Mutations in an antibody Fv directed at UPF0235 protein ENG29_02130

The binder covers a surface of the bacterial UPF0235 protein ENG29_02130 formed by the amino-terminal strand, nearby strands and loops, and a helix near the carboxyl terminus. All structures and outcomes here come from computation, and none is measured.

Target sequence: MAEVNVRVYPGSAIGSIKEATDTIIRIAIKEQAREGKANRALISFLSKALSIPKSRITIVRGNKSRDKVIRIEALRIEEIINRLNKKMKP

Starting Fv: VH: QVQLQESGPGLVKPSETLSLTCTVSGGSWIYASLSWIRQPPGKGLEWIGYIYGSVNTKYNPSLKSRVTISVDTAKNQFSLNLNSVTAADTAVYYCARFTRTGTYVTGQSGRSAVWGQGTPVTVSS VL: DIVMTQSPLSLPVTPGEPASMSCRSSQSLLLPNGDNLLDWYLQKPGQSPQLLIYLASNRASGVSDRFSGSGSGTNFTLKISRVEAEDVGVYYCMQNLHPPRTFGPGTKVDIK

Co-folded model of the target and the binder:
């Protein structure tokens, strides 16, 4: 499993991946920064982008923060970054 | 132990393409950040770009339209192409490999960096 | 782009004495997991750069314990507890948070 550093931009016009490198992942989501909604939207976004079940995705630090550490099971960090880059706009 | 070696021509004419190859030996290099960095004479270091996971490239915006980095996994090589060179592109060119060491990303992972010896390139008519 | 600055740009030293240099970034290099993505390199005369310190404070393999790194966020320091003749060269800091990866201008360490 891998733990990744994620910065979240809630309340954006469109959900997107702004950056995906081996050091940090930056994600915009449409949902507002109401902790439960933003966190569920982030997990759902990652689940779709990575093609893995939501149960494989856990916020381990930063539940109340835009800056999070997220654990992703059954993928190595290289594959996480590769899949996210395939979903990024040019 | 990982070793990197640059190869390519030391002299390139203005407006032509600079092509360099870095041969990587030892270790698991495919899942590393494979980078090109240059140093003009008497000046500091400038990052050119990298390829990560054999497919994901990022380039310095100052060079983006002119630069391509690619991998040949069968030959354990990665390459730099820099188009339309001028005298400002005269520099020592380094390849470098940046990796994590240790287990998965848990805050206990180390870092490692290995640089090639550098190859001087002069752009001159 | 994250701009890196270093001071002093030139640092004359006397063997046996301590030395200190600083690096500043235009943005915080601190990650959510607590790591600072700041590395220090030494380029000895005629050589390629070699890694000294990674993640602001960790010595790379084989690096003498005379070298220590500290700092967080935007402000970082490299110290040499007792300078030796082989420490001569240019010390660069590099941020590894966000492409393009950027280096400071270097601190040139010379024997007086």

Numbering is sequential along each chain. Binder residues are marked heavy or light, and unmarked residues belong to the target. Each design is made from the running best, initially the starting Fv, and its mutations carry forward only where stated.

Design 1 changes heavy tyrosine 104, which rests against Met1, to phenylalanine. Predicted binding is flat. The new ring only grazes Met1, Ala2 and Glu3, suggesting that neither the hydroxyl nor the closer packing contributes much.

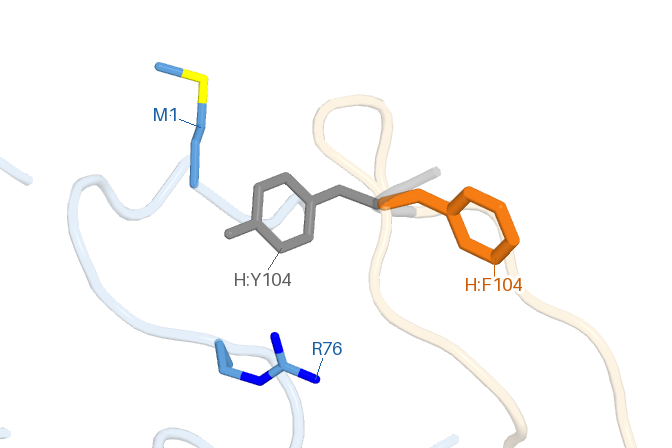
Heavy tyrosine 104 (old side chain, gray) to phenylalanine (new, orange), with target Met1 and Arg76 (blue). The close-ups each come from a single predicted structure, whose polar contacts are dashed; only those that persist from model to model count as bonds in the text.

Design 2 changes light leucine 31 to tyrosine and light asparagine 33 to histidine in CDR-L1. The leucine touches Asn5 and Ile24, while the asparagine backbone hydrogen-bonds to Asn5 and Arg61. The variant is expected to fall short of the running best. No reliable pose emerges, so crowding by the larger rings remains a guess.

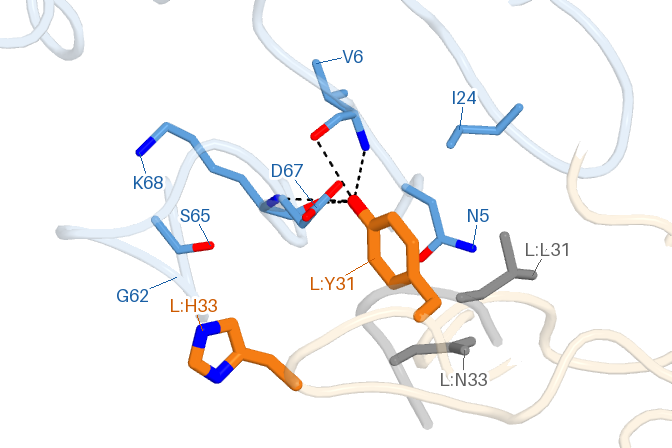
Light leucine 31 to tyrosine and light asparagine 33 to histidine, with Asn5, Ile24 and Asp67.

Design 3 changes heavy tyrosine 52, lying against Asp22, Glu78 and Ile81, to arginine, and light asparagine 96, which skims Thr23, to glutamine. The pair is predicted to reduce affinity. Arginine forms a salt bridge with Asp22 but leaves the helix, while glutamine stays marginal. The charge pair may not repay the lost aromatic packing.

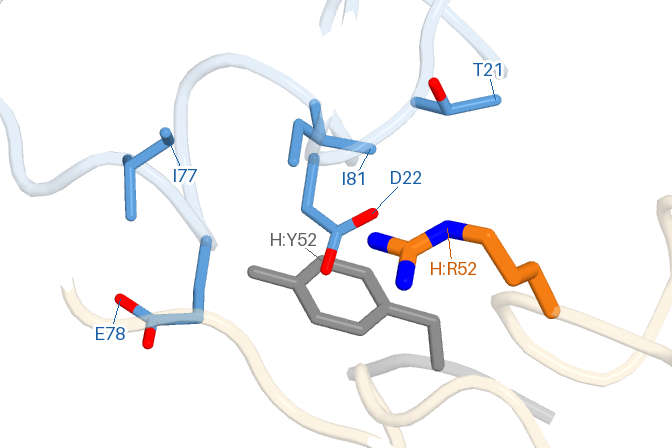
Heavy tyrosine 52 to arginine, with Asp22, Glu78 and Ile81.

Design 4 changes heavy serine 54 to glycine, light leucine 37 to isoleucine and light histidine 98 to phenylalanine. The serine has no lasting contact, the leucine touches Thr23, and the histidine hydrogen-bonds to Glu19. The computed effect is favorable, and all three carry forward. Glycine and isoleucine behave like their predecessors, phenylalanine settles against Ile24 and Arg26, and heavy Asn56 gains a hydrogen bond to Asn85. Covering nonpolar surface with the ring is a plausible cause, though no mutation is isolated.

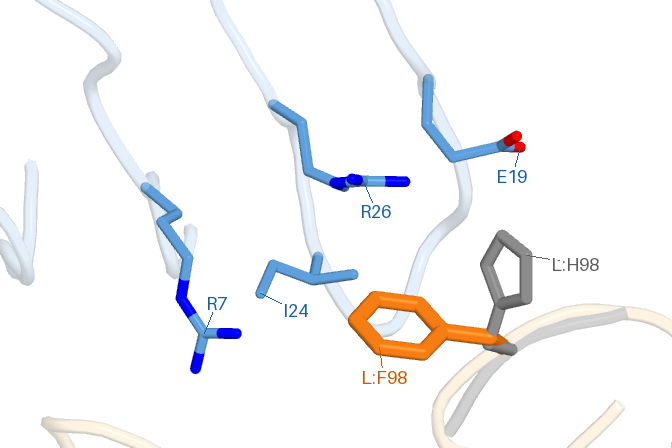
Light histidine 98 to phenylalanine, with Glu19, Ile24 and Arg26.

Design 5 changes heavy valine 55, which brushes Asn82, to phenylalanine, and light phenylalanine 98, on Ile24 and Arg26, to isoleucine. Modelled binding is weaker than for the running best. Heavy Phe55 reaches Asn85, Met88 and Lys89, but light Ile98 scarcely meets Arg26. Losing the flat light-chain ring may outweigh the added helix contact.

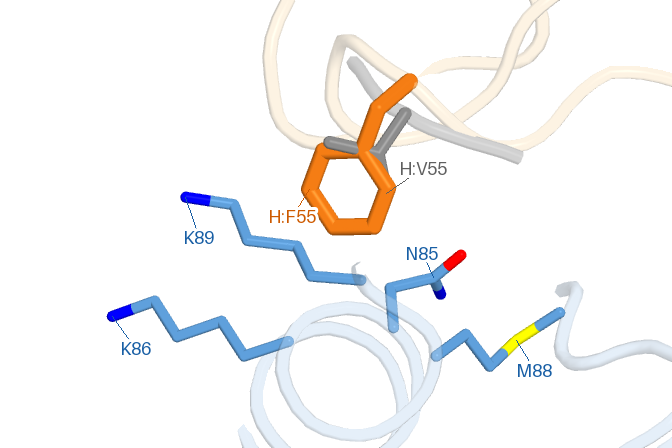
Heavy valine 55 to phenylalanine, with Asn85, Met88 and Lys89, the old binder overlaid on the new pose.

Design 6 changes heavy asparagine 56 to lysine, heavy lysine 58 to arginine and heavy arginine 100 to lysine. The original residues respectively hydrogen-bond to Asn85, pair with Glu19 while touching Thr21, and graze Asp22 and Ile77. The prediction is a loss of affinity. Heavy Lys56 moves to Met88 and the Lys89 backbone, heavy Arg58 keeps the salt bridge but trades Thr21 for the Lys18 backbone, and heavy Lys100 engages Asp22. The surrendered contacts may be worth more than their replacements.

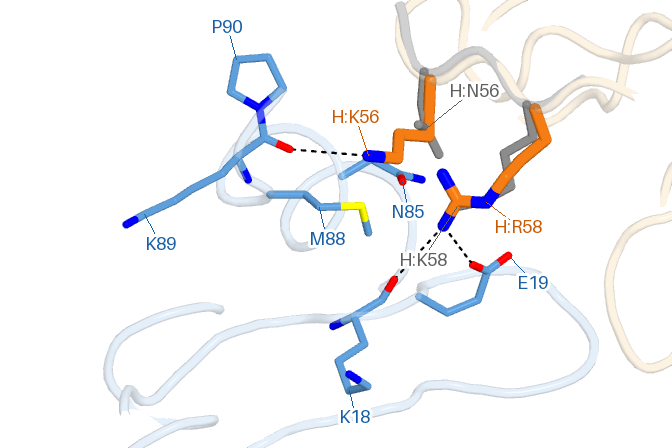
Heavy asparagine 56 to lysine and heavy lysine 58 to arginine, overlaid, with Lys18, Glu19, Met88 and Lys89.

Design 7 changes heavy tyrosine 31, on Glu78, to valine; heavy asparagine 56, bonded to Asn85, to leucine; and light proline 32, against Asn5, Asp67 and Lys68, to alanine. Predicted binding is about unchanged. Valine retains Glu78, leucine meets Glu19 and Met88, and alanine loses Asn5 while preserving a backbone bond to Arg61. Gains and losses may cancel.

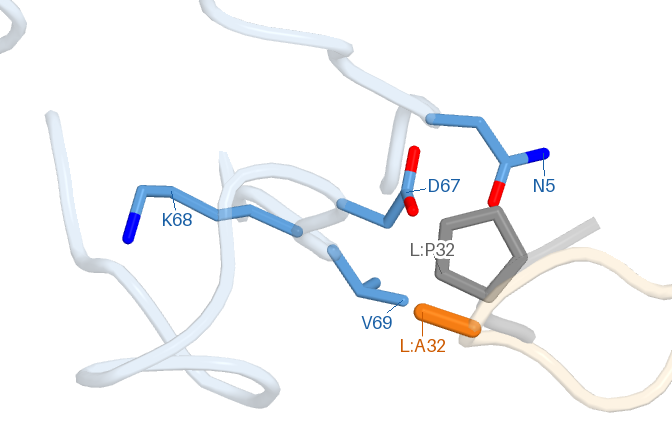
Light proline 32 to alanine, with Asn5, Asp67 and Lys68.

Design 8 changes heavy tyrosine 31, on Glu78, to valine, and heavy arginine 100, loosely near Asp22 and Ile77, to tyrosine. The variant is expected to surpass the running best, and both mutations are kept. Valine touches Asp22 and Glu78. The new CDR-H3 tyrosine covers Asp22 and Thr23, its backbone bonding to Asp22, and light Arg101 gains a salt bridge with Glu19. A ring probably fits this target loop better than a flexible cation, although valine may share the credit.

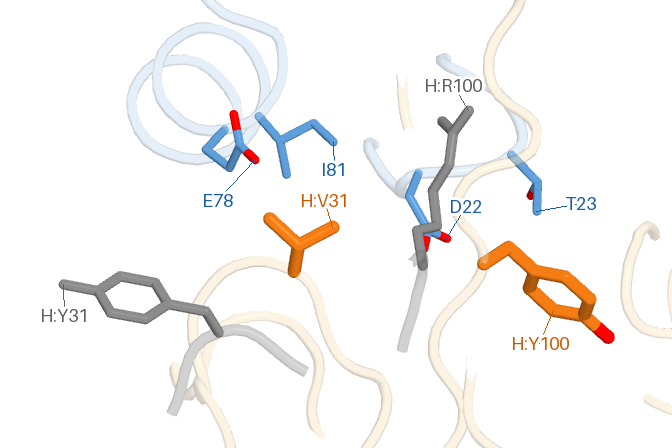
Heavy tyrosine 31 to valine and heavy arginine 100 to tyrosine, overlaid, with Asp22, Thr23 and Glu78.

Design 9 changes heavy tyrosine 104, now without a persistent target contact, to asparagine. This is predicted to reduce affinity. Asparagine likewise finds no partner, so local contacts do not explain the result. The effect may be indirect, since heavy Tyr100 loses Thr23 and light Pro32 loses Asn5.

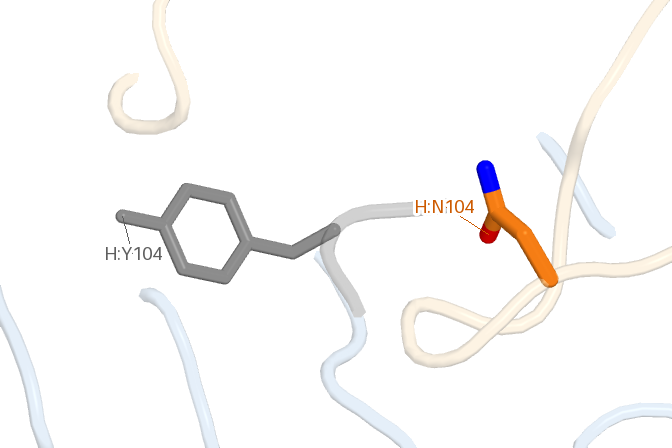
Heavy tyrosine 104 to asparagine, overlaid, with no target residue close enough to draw.

Design 10 changes heavy tyrosine 50 to leucine, heavy asparagine 56 to serine and heavy tyrosine 104 to phenylalanine. The first two hydrogen-bond to Glu19 and Asn85 respectively, and the third has no stable partner. The computed effect is strongly unfavorable. Leucine disengages, serine only skims Asn85 and Met88, and phenylalanine touches Glu3. The shortened CDR-H2 side chains are the likelier cause, as the phenylalanine is tolerated in design 1.

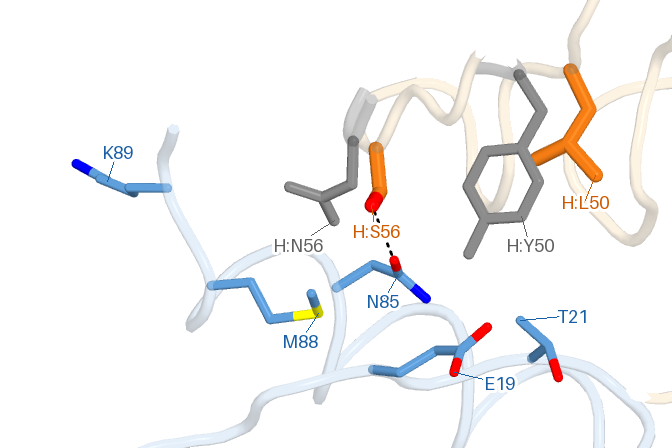
Heavy asparagine 56 to serine and heavy tyrosine 50 to leucine, with Glu19, Asn85 and Met88.

Design 11 changes only heavy asparagine 56, which bonds to Asn85 and touches Met88, to leucine. Modelled binding is stronger, and this becomes the running best. Leucine lies against Asn85 in a shifted pose, where heavy Tyr52 gains Glu78 and heavy Lys58 bonds to Glu19 and Asn85, while heavy Tyr50 releases Glu19. The benefit may come from this reseating of CDR-H2; in design 7, the same leucine sits differently and the combination gives no gain.

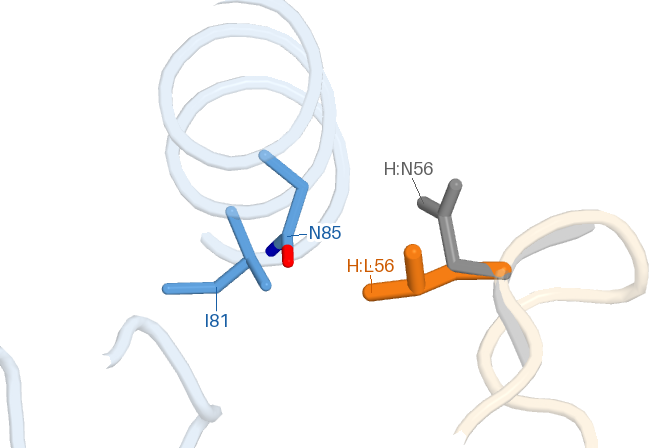
Heavy asparagine 56 to leucine, overlaid, with Ile81 and Asn85.

Design 12 changes heavy tyrosine 50, grazing Thr21, to glutamate; heavy tyrosine 52, on Asp22, Glu78 and Ile81, to phenylalanine; and light phenylalanine 98, on Ile24 and Arg26, to tryptophan. The prediction is a large loss of affinity. The pose moves, phenylalanine loses Glu78, tryptophan loses Ile24, and heavy Lys58 gives up its polar bonds. The new glutamate lies close to Glu19, making charge repulsion a likely contributor.

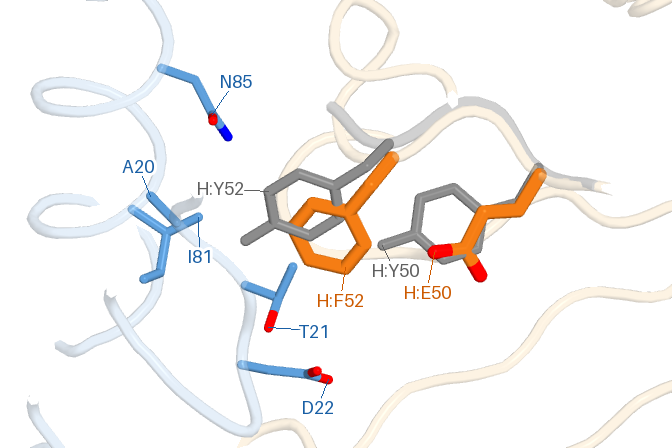
Heavy tyrosine 52 to phenylalanine and heavy tyrosine 50 to glutamate, overlaid, with Thr21, Asp22 and Ile81.

Design 13 changes heavy leucine 56, on Asn85, back to asparagine; light proline 32, on Asn5, Asp67 and Lys68, to leucine; and light leucine 97, which touches Ile24 and bonds through its backbone to Thr23, to glycine. Predicted binding is sharply down. In an altered pose, asparagine leaves Asn85, light Leu32 loses Lys68, and glycine hardly reaches Thr23. Glycine may loosen CDR-L3, compounding the reversal of a favorable mutation.

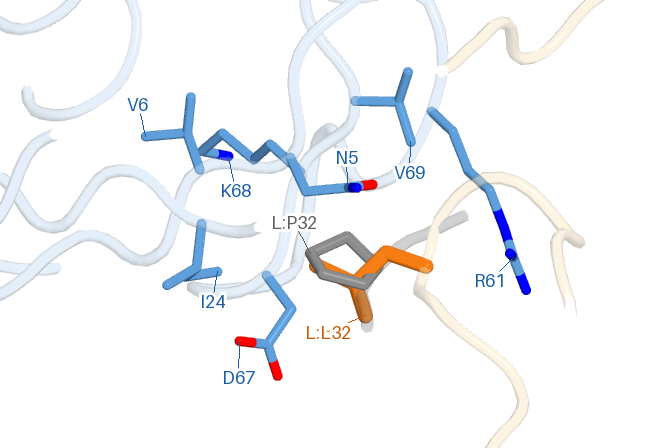
Light proline 32 to leucine, with Asn5, Arg61, Asp67 and Lys68.

Design 14 changes heavy tyrosine 52, on Asp22, Glu78 and Ile81, to valine; light leucine 30, brushing Arg7, to valine; and light asparagine 33, whose backbone bonds to Asn5 and Arg61, to aspartate. The variant is expected to fall far short of the running best. Its placement is too uncertain to assign contacts. Removing the ring or adding a negative charge could each be costly.

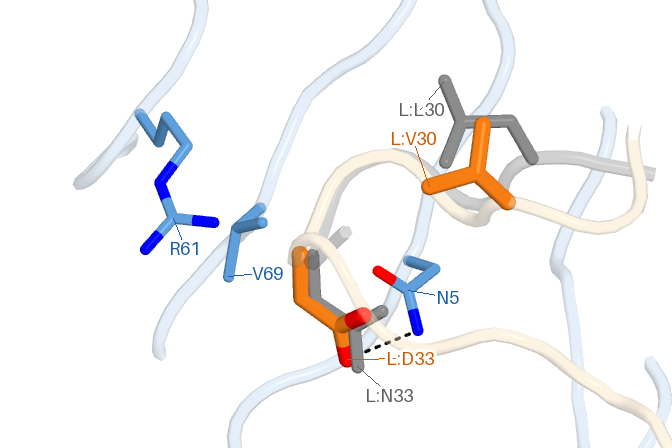
Light asparagine 33 to aspartate and light leucine 30 to valine, with Asn5, Arg61 and Val69.

Design 15 changes heavy tyrosine 100, resting on Thr23, to asparagine. This is predicted to reduce affinity greatly. Asparagine makes only glancing contact with Asp22 and Thr23, and heavy Thr103 loses its backbone pairing with Glu3. The ring therefore seems both to cover the target loop and to brace CDR-H3 against the first strand.

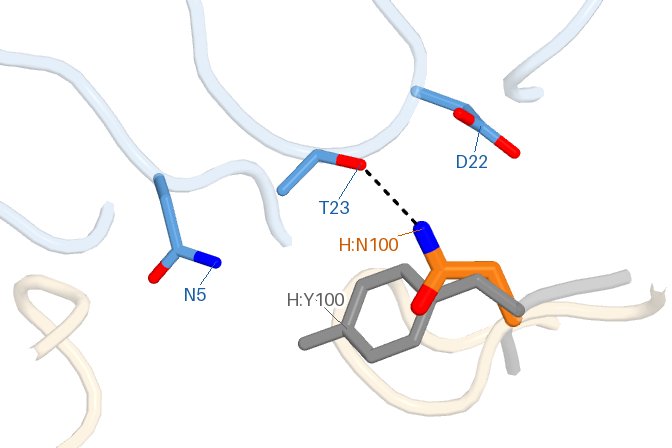
Heavy tyrosine 100 to asparagine, with Asn5, Asp22 and Thr23.

Design 16 changes light asparagine 33 to tyrosine, light asparagine 96 to glutamine and light proline 99 to asparagine. The first bonds through its backbone to Asn5 and Arg61, the second likewise to Thr23, and the proline lies on Glu19 and Thr21. The computed effect is strongly unfavorable. The pose shifts, and tyrosine spreads over Arg61, Gly62, Asp67 and Val69 without those bonds, while both CDR-L3 replacements nearly lose contact. Added bulk apparently cannot replace well-placed backbone.

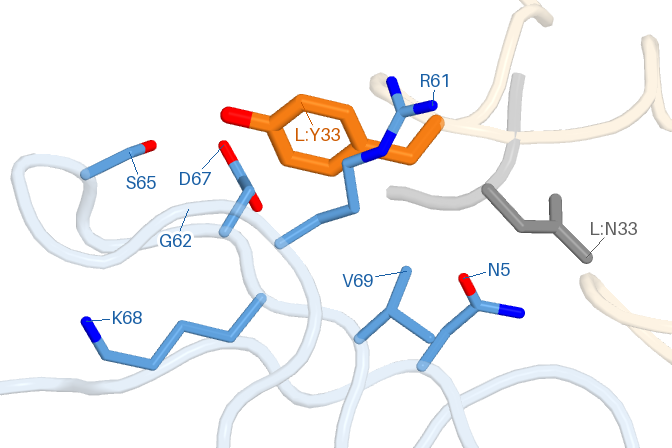
Light asparagine 33 to tyrosine, with Asn5, Arg61, Asp67 and Val69.

The overall best is design 11, predicted to bind far better than the starting Fv. It carries heavy Val31, heavy Gly54, heavy Leu56, heavy Tyr100, light Ile37 and light Phe98.

Final Fv: VH: QVQLQESGPGLVKPSETLSLTCTVSGGSWIVASLSWIRQPPGKGLEWIGYIYGGVLTKYNPSLKSRVTISVDTAKNQFSLNLNSVTAADTAVYYCARFTYTGTYVTGQSGRSAVWGQGTPVTVSS VL: DIVMTQSPLSLPVTPGEPASMSCRSSQSLLLPNGDNILDWYLQKPGQSPQLLIYLASNRASGVSDRFSGSGSGTNFTLKISRVEAEDVGVYYCMQNLFPPRTFGPGTKVDIK

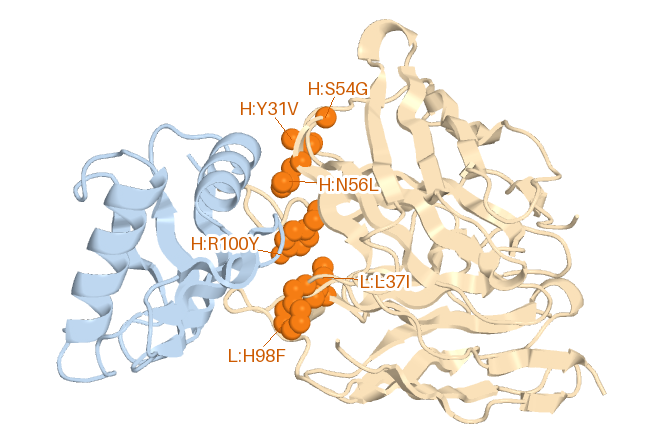
The final complex, with the target pale blue, the binder pale orange and side chains that differ from the start as orange spheres.

The predictions favor a binder that surrounds the target segment from Glu19 to Arg26 with aromatic rings: heavy Tyr100 on Thr23, heavy Tyr52 between Asp22 and the helix, and light Phe98 on Ile24 and Arg26. Beside the helix, they favor an aliphatic heavy Leu56 and a positive heavy Lys58 linking Glu19 to Asn85. Single mutations support heavy Tyr100, heavy Leu56 and a ring at heavy position 104, despite its lack of lasting contact; the other preferences are inferred from combined changes.

They also favor preserving the backbone hydrogen bonds of heavy Thr103, light Asn33, light Asn96 and light Leu97, along with the compact packing of light Pro32 and light Pro99. The changes they discourage are a negative charge beside Glu19, a small polar residue at heavy position 100, loss of the other interface rings, larger rings in CDR-L1 near Asn5, and glycine at light position 97.